Mutating a minibinder against a microsporidian glutaredoxin domain-containing protein

The target was a glutaredoxin domain-containing protein from Microsporidia.

Target sequence: MEVLDHNDAFEELKEYDVVVGYESESNELCNMLRNAGVDYVEVNLGESERLKAEFMKHFNVSKLPVLIIKGSPVSGDPSDKIREYAEEREGDILRRIQSTVDPKRVTLFIKGSPENPKCGFTKTLMDILYSAGVTKDQIVYFDILSDEDVRRKLKEINSWPTFPQVYIGGRFIGGLDVVRKMSEKGELRREIQEII

Starting minibinder sequence: EEEEEEEMEEEEDEDELRELREQELELEEELAELQKKYEYLKERATNEEQFEKAMEVLVEIIMIQVRLNRLRLKRERVEEEIQ

In silico complex, binder last:
């Protein structure tokens, strides 16, 4: 007996925020999504009338192509729903970044974690911070390998193309090179003391 | 010493790309095998049980295609970071 059936697969599709289901072509919907910067997955139903019928039944869809946002088929003009979703997603990403940054600590956006760095620059950064007197309890971090949306948004909002990205007391400082220079000038310990 | 740190970062970014390419290749191989299986079953199906089997394989193909397209998008974005 097969392990995966179509109901299990359709439930897995609900893990994707934006799904385009189609039988012959989907270009108009996909162009709208790309122009809005919205990631999506496509499901080609044209190979099997049985599969198409089961998909449409499962998602309560009356015609194809269909745009499904967060498990709900969009009826009518998709433009407004795509814009609403894009704005909501943008806000969610920014809130996740803002909730990670701690005004009383050193906040690190890094590849991996302080205990298991995935980048030599992260390892060097940790050595510098610990030498300046930062303790483990004074660090908050986010592993940007776990979240592509946060990873890309940080480069945009900070105008900084690389990682690690470092915040001291809620203020973006820069990356490893900046922190290293602050340490060499004796400024790093002072900056950390000001937030403790 | 700074040149060594930059080379290490580049190697770790290349490791990320290598891992993504390996995952893509694994899925592409599985997809090719399932596509052959689907065509065989589809061409020969004559009863409800056989049509159901063919549809189950098609579902697996679709889910692999979904995952594969997601990986390719991620790889393209990582490539842009390196350039």
């Amino acid at each position: 007996m097969e392990v995966l059936d179509h109901n299990d697969a359709f439930e897995e599709l609900k893990e994707y925020d934006v799904v385009v289901g189609y039988e012959s072509e989907s270009n108009e919907l996909c162009n709208m999504l790309r122009n809005a910067g919205v990631d999506y997955v496509e499901v080609n139903l044209g190979e099997s009338e049985r599969l198409k019928a089961e998909f449409m039944k499962h998602f309560n869809v009356s015609k194809l192509p269909v745009l499904i946002i967060k498990g709900s088929p969009v009826s009518g003009d998709p433009s407004d729903k795509i814009r609403e979703y894009a704005e909501e997603r943008e806000g969610d990403i920014l809130r996740r970044i803002q909730s990670t940054v701690d005004p009383k600590r050193v906040t690190l956006f890094i590849k991996g974690s302080p205990e298991n760095p995935k980048c030599g620059f992260t390892k060097t950064l940790m050595d510098i911070l610990y030498s300046a007197g930062v303790t483990k309890d004074q660090i908050v971090y986010f592993d940007i390998l776990s979240d592509e949306d946060v990873r890309r948004k940080l480069k945009e909002i900070n105008s900084w193309p690389t990682f690690p990205q470092v915040y001291i007391g809620g203020r973006f400082i820069g990356g490893l090179d900046v922190v290293r220079k602050m340490s060499e000038k004796g400024e790093l310990r002072r900056e950390i003391q000001e937030i403790i | 010493e700074e040149e060594e740190e930059e080379e290490m970062e580049e190697e770790e970014d290349e490791d990320e790309l290598r891992e993504l390419r390996e995952q893509e290749l694994e899925l592409e191989e599985e997809l090719a095998e399932l596509q052959k299986k689907y065509e065989y079953l589809k061409e020969r199906a004559t009863n409800e049980e056989q049509f159901e089997k063919a549809m189950e394989v098609l579902v697996e193909i679709i889910m692999i295609q979904v995952r594969l397209n997601r990986l390719r998008l991620k790889r393209e974005r990582v490539e842009e970071e390196i350039q």

All structures and effects on binding described here were predicted by computation, not measured.

Step 1 applied Lys42Arg/Leu58Phe to the starting binder, the initial reference. Lys42, in helix 1, had formed a salt bridge with target Glu47, while Leu58, in helix 2, had rested against target Glu47 and Leu51. The modelled interface deteriorated sharply, and both mutations were dropped. The variant could not be placed reliably on the target, leaving no contacts to interpret. Larger side chains may have crowded the area around target Glu47, but neither mutation could be blamed individually.

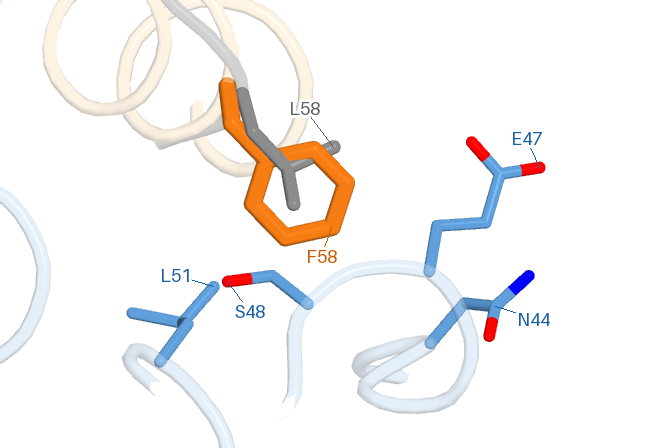
Binder Leu58Phe near target Glu47 and Leu51, with the old side chain in gray, the new one in orange and target residues in blue. Each close-up shows one of several predicted models, with close polar atoms joined by dashes; the text goes by what most predictions agree on, which may be fewer bonds.

Step 2 introduced Met55Phe/Arg70Trp in helix 2. Met55 had lain against target His6, Arg50 and Leu51, and Arg70 against target Tyr16. The modelled interface improved, and this variant became the reference. Phe55 kept the same partners, while Trp70 reached target Asp39 and Val41 as well as Tyr16. Helix 1 contacts also shifted: binder Glu5, for example, traded a salt bridge to target Arg180 for a hydrogen bond to target Thr162. Broad, rigid aromatic rings probably covered these partly nonpolar surfaces better than flexible chains had, although the credit belonged to the pair.

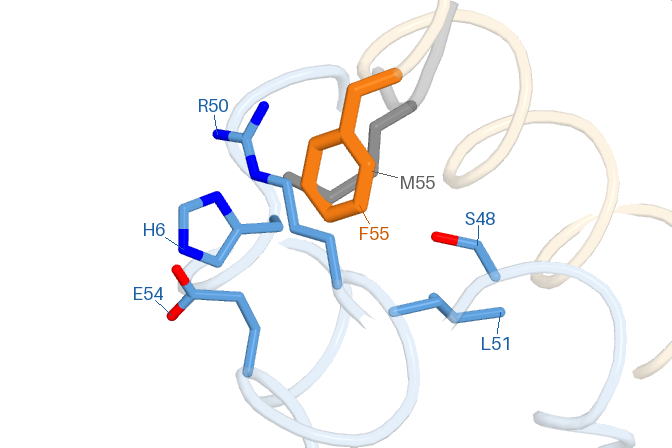
Binder Met55Phe among target His6, Arg50, Leu51 and Glu54.

Step 3 tried Glu2Met/Glu5Leu in helix 1. Binder Glu2 had only grazed target Trp160 and Asp177. Glu5 had contacted target Phe121 and hydrogen-bonded to Thr162, close to the like charge of Asp177. The modelled interface was essentially unchanged, so the reference stayed. Met2 found no lasting partner, and Leu5 merely brushed target Phe121 and Asp177. Any relief from charge repulsion may have been offset by looser contact.

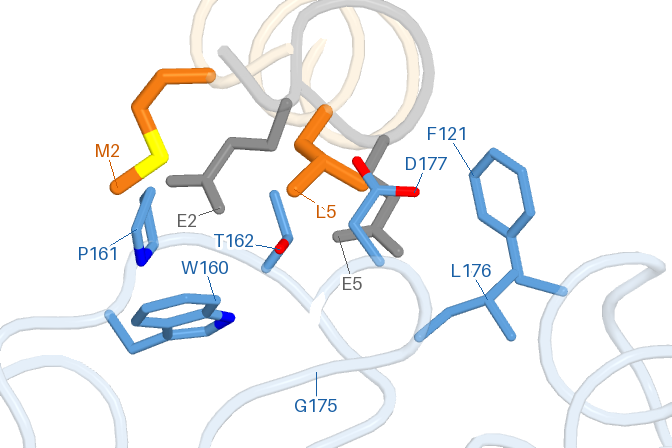
Binder Glu2Met/Glu5Leu near target Phe121, Trp160, Thr162 and Asp177.

In step 4, the mutations were Glu12Asp/Glu56Ser. Binder Glu12, in helix 1, had formed salt bridges with target Lys111 and Arg151, whereas Glu56, in helix 2, had no stable contact. The modelled interface held level, and neither change was kept. The shorter Asp12 retained the bridge to target Lys111 alone, and Ser56 lightly touched target Leu4 and His6. The link from this position to target Arg151 appeared dispensable.

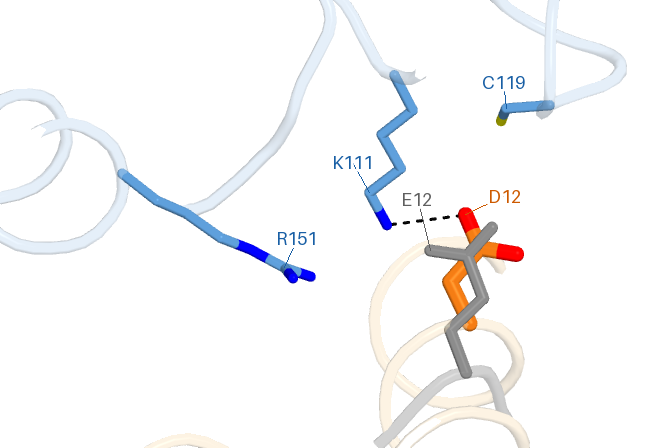
Binder Glu12Asp beside target Lys111, Cys119 and Arg151.

Step 5 combined Glu4Arg/Met63Gln. Glu4, in helix 1, had leaned on target Phe121, and Met63, in helix 2, on Ala9, Glu12 and Leu13 of a target helix. The modelled interface neither improved nor deteriorated, leaving the reference in place. Arg4 scarcely reached target Phe121. Gln63 stayed against target Ala9 and hydrogen-bonded to target Glu12, a polar interaction that may have made up for lost nonpolar contact.

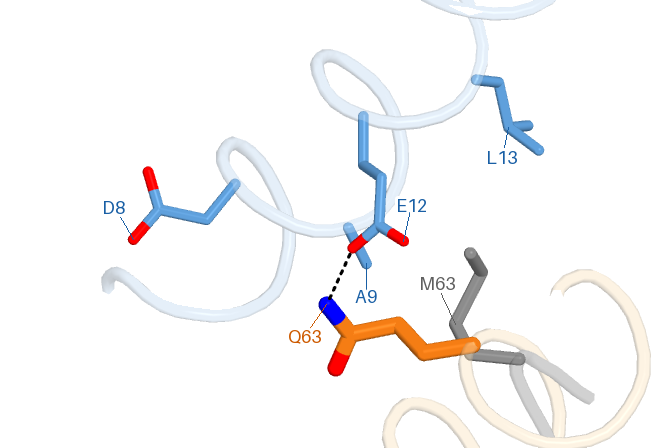
Binder Met63Gln facing target Ala9, Glu12 and Leu13.

Step 6 tested Glu2Met/Met63Leu, replacing the glutamate that had skimmed target Trp160 and Asp177 and the methionine that had covered target Ala9, Glu12 and Leu13. The modelled interface fared about as before, and the pair was set aside. Leu63 preserved the methionine's contacts, as suited a similarly hydrophobic side chain. Met2 now settled against target Trp160, apparently to little benefit.

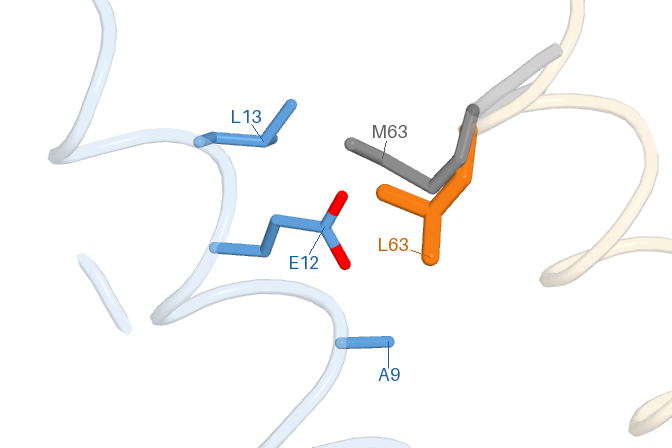
Binder Met63Leu alongside target Ala9, Glu12 and Leu13.

Step 7 brought Glu12Asp/Glu60Gln. Binder Glu12 had paired with target Lys111 and Arg151, while Glu60, in helix 2, had lacked a consistent partner. No appreciable change in the modelled interface followed, and the reference stood. Asp12 again bridged only to target Lys111, and Gln60 just reached target Leu4, probably too faintly to matter.

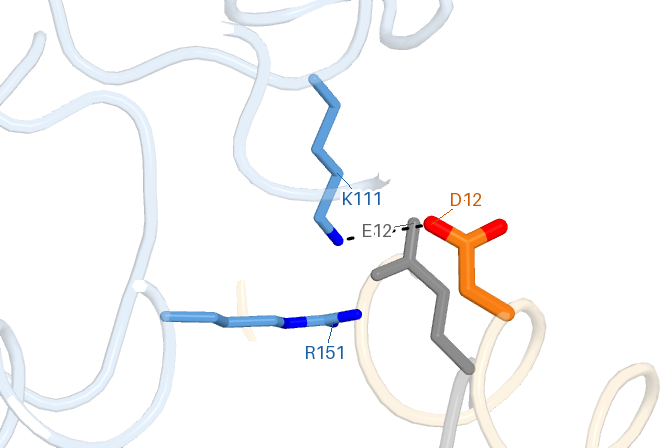
Binder Glu12Asp with target Lys111 and Arg151.

Step 8 made Glu5Leu/Tyr38Asn in helix 1. Glu5 had sat against target Phe121 and Thr162, and Tyr38 had both touched and hydrogen-bonded to target Glu47. The modelled interface remained comparable, so neither mutation was retained. Leu5 lay against target Phe121, while the shorter Asn38 made no steady contact. Target Lys111 switched its salt bridge from binder Glu12 to binder Asp13, suggesting that neighboring acids could stand in for one another.

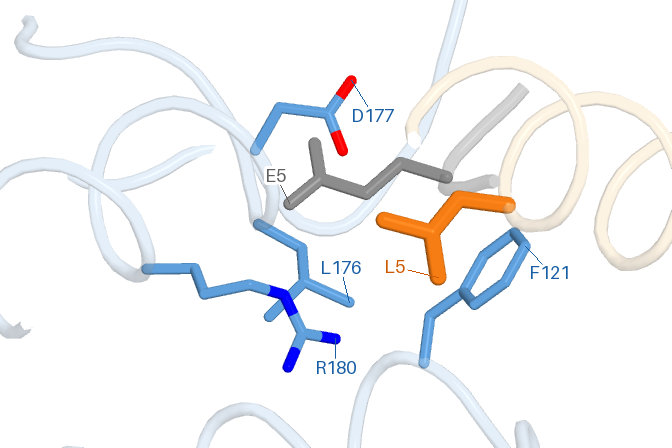
Binder Glu5Leu near target Phe121, Leu176, Asp177 and Arg180, with the old binder superimposed on the new pose.

Step 9 examined Glu9Lys/Tyr38Asp. Glu9, in helix 1, had formed salt bridges with target Lys111, Arg151 and Lys155, and Tyr38 had engaged target Glu47. The modelled interface came out about even, and the reference was kept. Lys9 gave up the bridges and rested on target Thr162, while Asp38 had no lasting partner. The contacts did not explain why reversing a charge beside this basic patch cost so little.

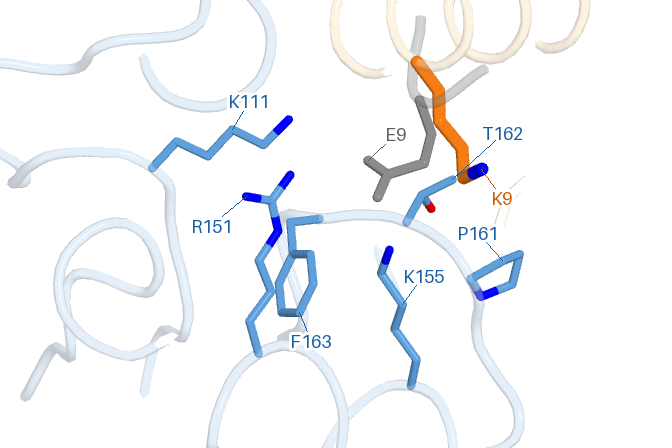
Binder Glu9Lys among target Lys111, Arg151, Lys155 and Thr162.

Glu9Asn/Leu73Val followed in step 10. Glu9 had bridged to that same basic patch, and Leu73, in helix 2, had contacted target Asp39. With the modelled interface no better or worse, the pair was not carried forward. Asn9 hydrogen-bonded to target Lys111, and Val73 still reached target Asp39. A new salt bridge from binder Glu16 to target Arg151 may have helped compensate for the missing charge.

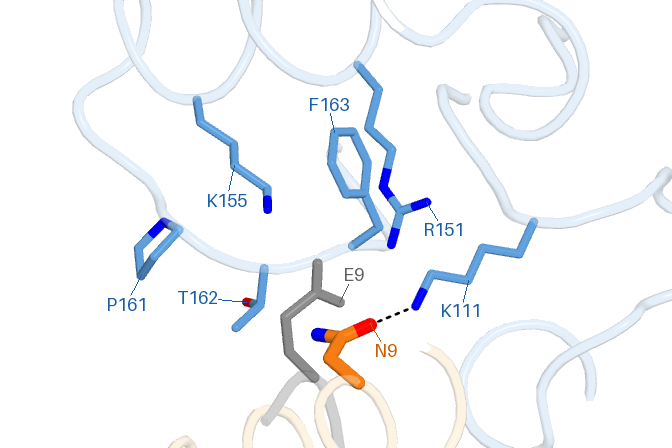
Binder Glu9Asn near target Lys111, Arg151 and Lys155.

Step 11 introduced Glu12Asp/Arg77Glu. Binder Glu12 had bridged to target Lys111 and Arg151. Arg77, in helix 2, had paired with target Asp39 while lying near the positive target Arg152. The modelled interface held steady, as did the reference. Asp12 kept its bridge to target Lys111, and Glu77 paired with target Arg152 while facing the negative Asp39. Between opposite target charges, either sign seemed to bring both attraction and repulsion.

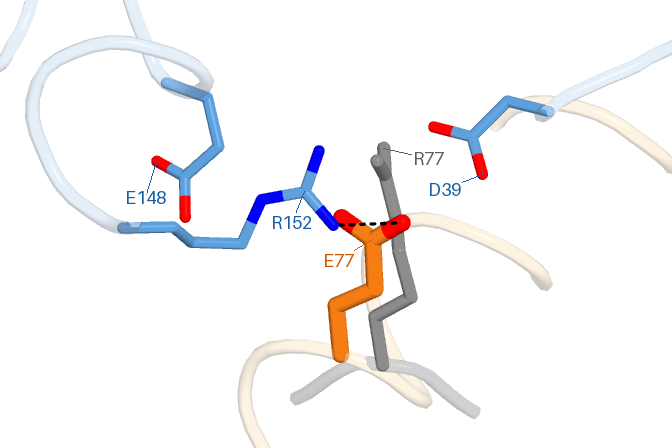
Binder Arg77Glu with target Asp39, Glu148 and Arg152.

Step 12 tried Glu4Val/Glu81Gln. Glu4 had touched target Phe121, and Glu81, late in helix 2, had bridged to target Arg152 and Lys155 near the like-charged Glu148. The modelled interface showed no clear gain or loss, and the mutations were discarded. Val4 made no stable contact. Gln81 hydrogen-bonded to target Glu148 and Arg151 and made a backbone hydrogen bond with target Lys155, plausibly replacing what the salt bridges had supplied.

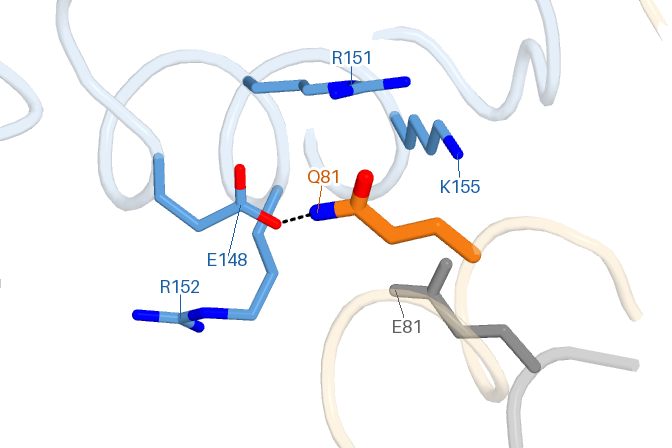
Binder Glu81Gln beside target Glu148, Arg151, Arg152 and Lys155.

Step 13 tested Glu5Gln/Asp13Tyr in helix 1. Glu5 had contacted target Phe121 and hydrogen-bonded to Thr162 near the acidic Asp177, while Asp13 had no steady partner. The result was an improved modelled interface, and the variant took over as the reference. Gln5 stayed against target Phe121 and Thr162, without the hydrogen bond or the repulsion. Tyr13 hydrogen-bonded to target Glu148, Arg151 and Lys155. Its longer reach and a hydroxyl able to both donate and accept probably suited this mixed-charge patch, although neither mutation was tested alone.

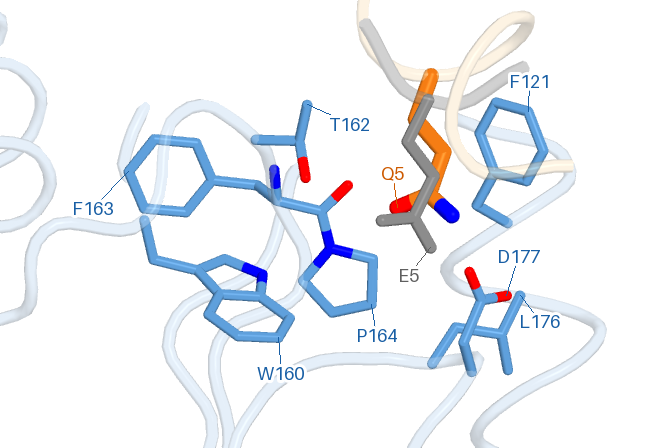
Binder Glu5Gln among target Phe121, Thr162 and Asp177.

In step 14, the binder received Met8Asp/Met63Val. Met8, in helix 1, had covered target Cys119 and Phe121, and Met63 had spanned target Ala9, Glu12 and Leu13. The modelled interface stayed on a par with the reference, which was retained. Asp8 touched only target Phe121, and Val63 only target Ala9, suggesting that the extra reach of the methionines contributed little.

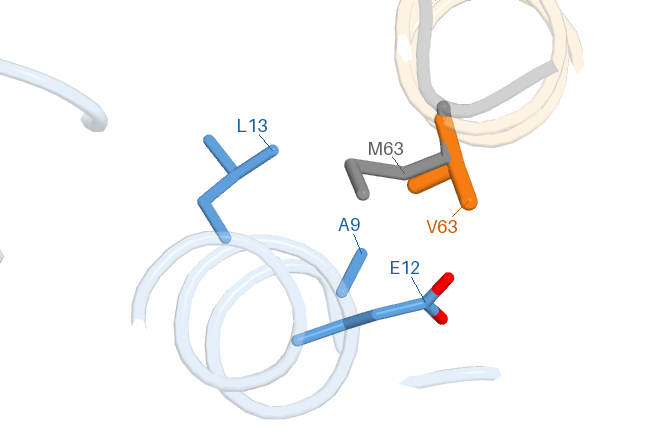
Binder Met63Val opposite target Ala9, Glu12 and Leu13.

Step 15 made Glu9Asp/Leu25Ala in helix 1. In the current reference, Glu9 had bridged to target Lys111 and Arg151 and touched Thr162, while Leu25 had no stable target contact. The modelled interface was much the same, and neither change was adopted. Asp9 formed salt bridges with target Lys111, Arg151 and Lys155, and Ala25 remained unengaged. The long, flexible basic side chains could presumably accommodate a shorter acid.

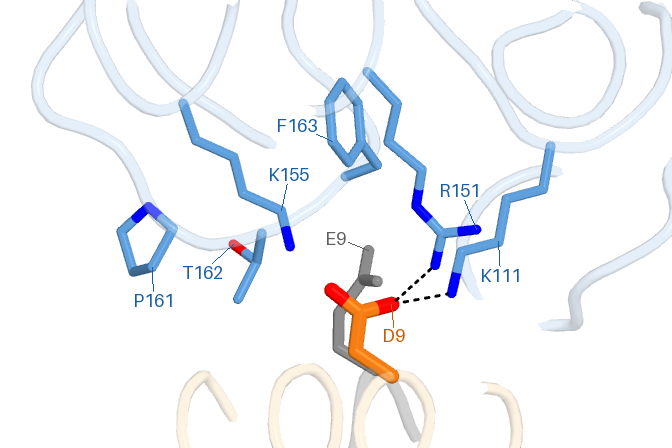
Binder Glu9Asp with target Lys111, Arg151, Lys155 and Thr162.

Step 16 applied Glu1Ser/Lys42Ser. Glu1, in the binder's terminal loop, had lain near the like-charged target Asp177, and Lys42 had bridged to target Glu47. The modelled interface registered no real change, so the reference remained. Ser1 only skimmed target Asp177, Ser42 made no steady contact, and binder Tyr38 lost its hydrogen bond to target Glu47. Either these polar links mattered little, or reduced repulsion balanced their loss.

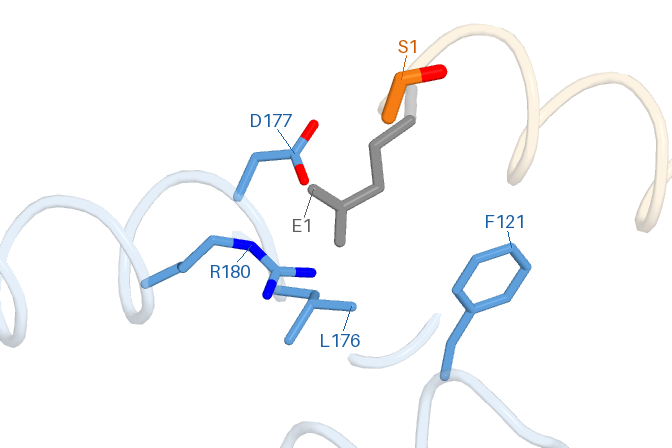
Binder Glu1Ser near target Phe121, Leu176, Asp177 and Arg180.

The best design overall came from step 13. It carried Glu5Gln/Asp13Tyr/Met55Phe/Arg70Trp, and its confidently modelled interface improved on that of the starting binder.

Final sequence: EEEEQEEMEEEEYEDELRELREQELELEEELAELQKKYEYLKERATNEEQFEKAFEVLVEIIMIQVRLNWLRLKRERVEEEIQ

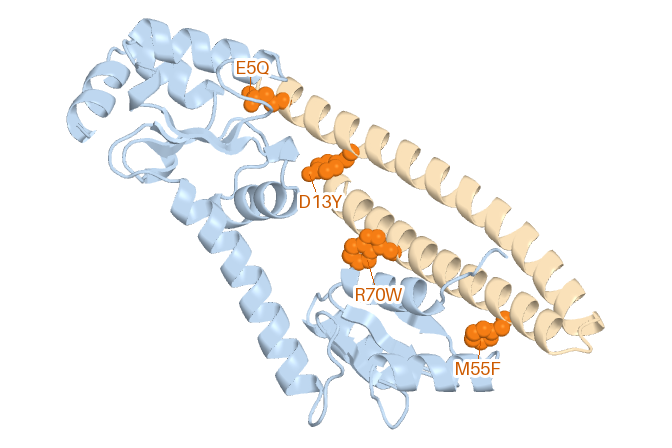
The final complex, with the target in pale blue, the binder in pale orange and side chains that differ from the start as orange spheres.

The predictions favored a binder with a hydrophobic face on helix 2, framed by aromatic side chains: Phe55 against target His6, Arg50, Leu51 and Glu54, and Trp70 against target Tyr16, Asp39 and Val41. Between them, binder Leu58, Val59, Ile62, Met63 and Val66 supplied nonpolar contact. Position 63 also accepted leucine, valine or glutamine, whereas positions 59, 62 and 66 were never varied. On helix 1, the favored combination was a neutral Gln5 by target Phe121 and Thr162 with a hydrogen-bonding Tyr13 reaching target Glu148, Arg151 and Lys155.

Binder acids at positions 9, 12 and 81 complemented the target's basic residues, but they appeared replaceable, and rearranging salt bridges brought no predicted gain. Neither did the hydrophobic replacements tried at binder positions 2, 4 and 5. The change that the predictions argued against was the bulkier combination of Arg42 and Phe58 on the binder, next to target Glu47 and Leu51.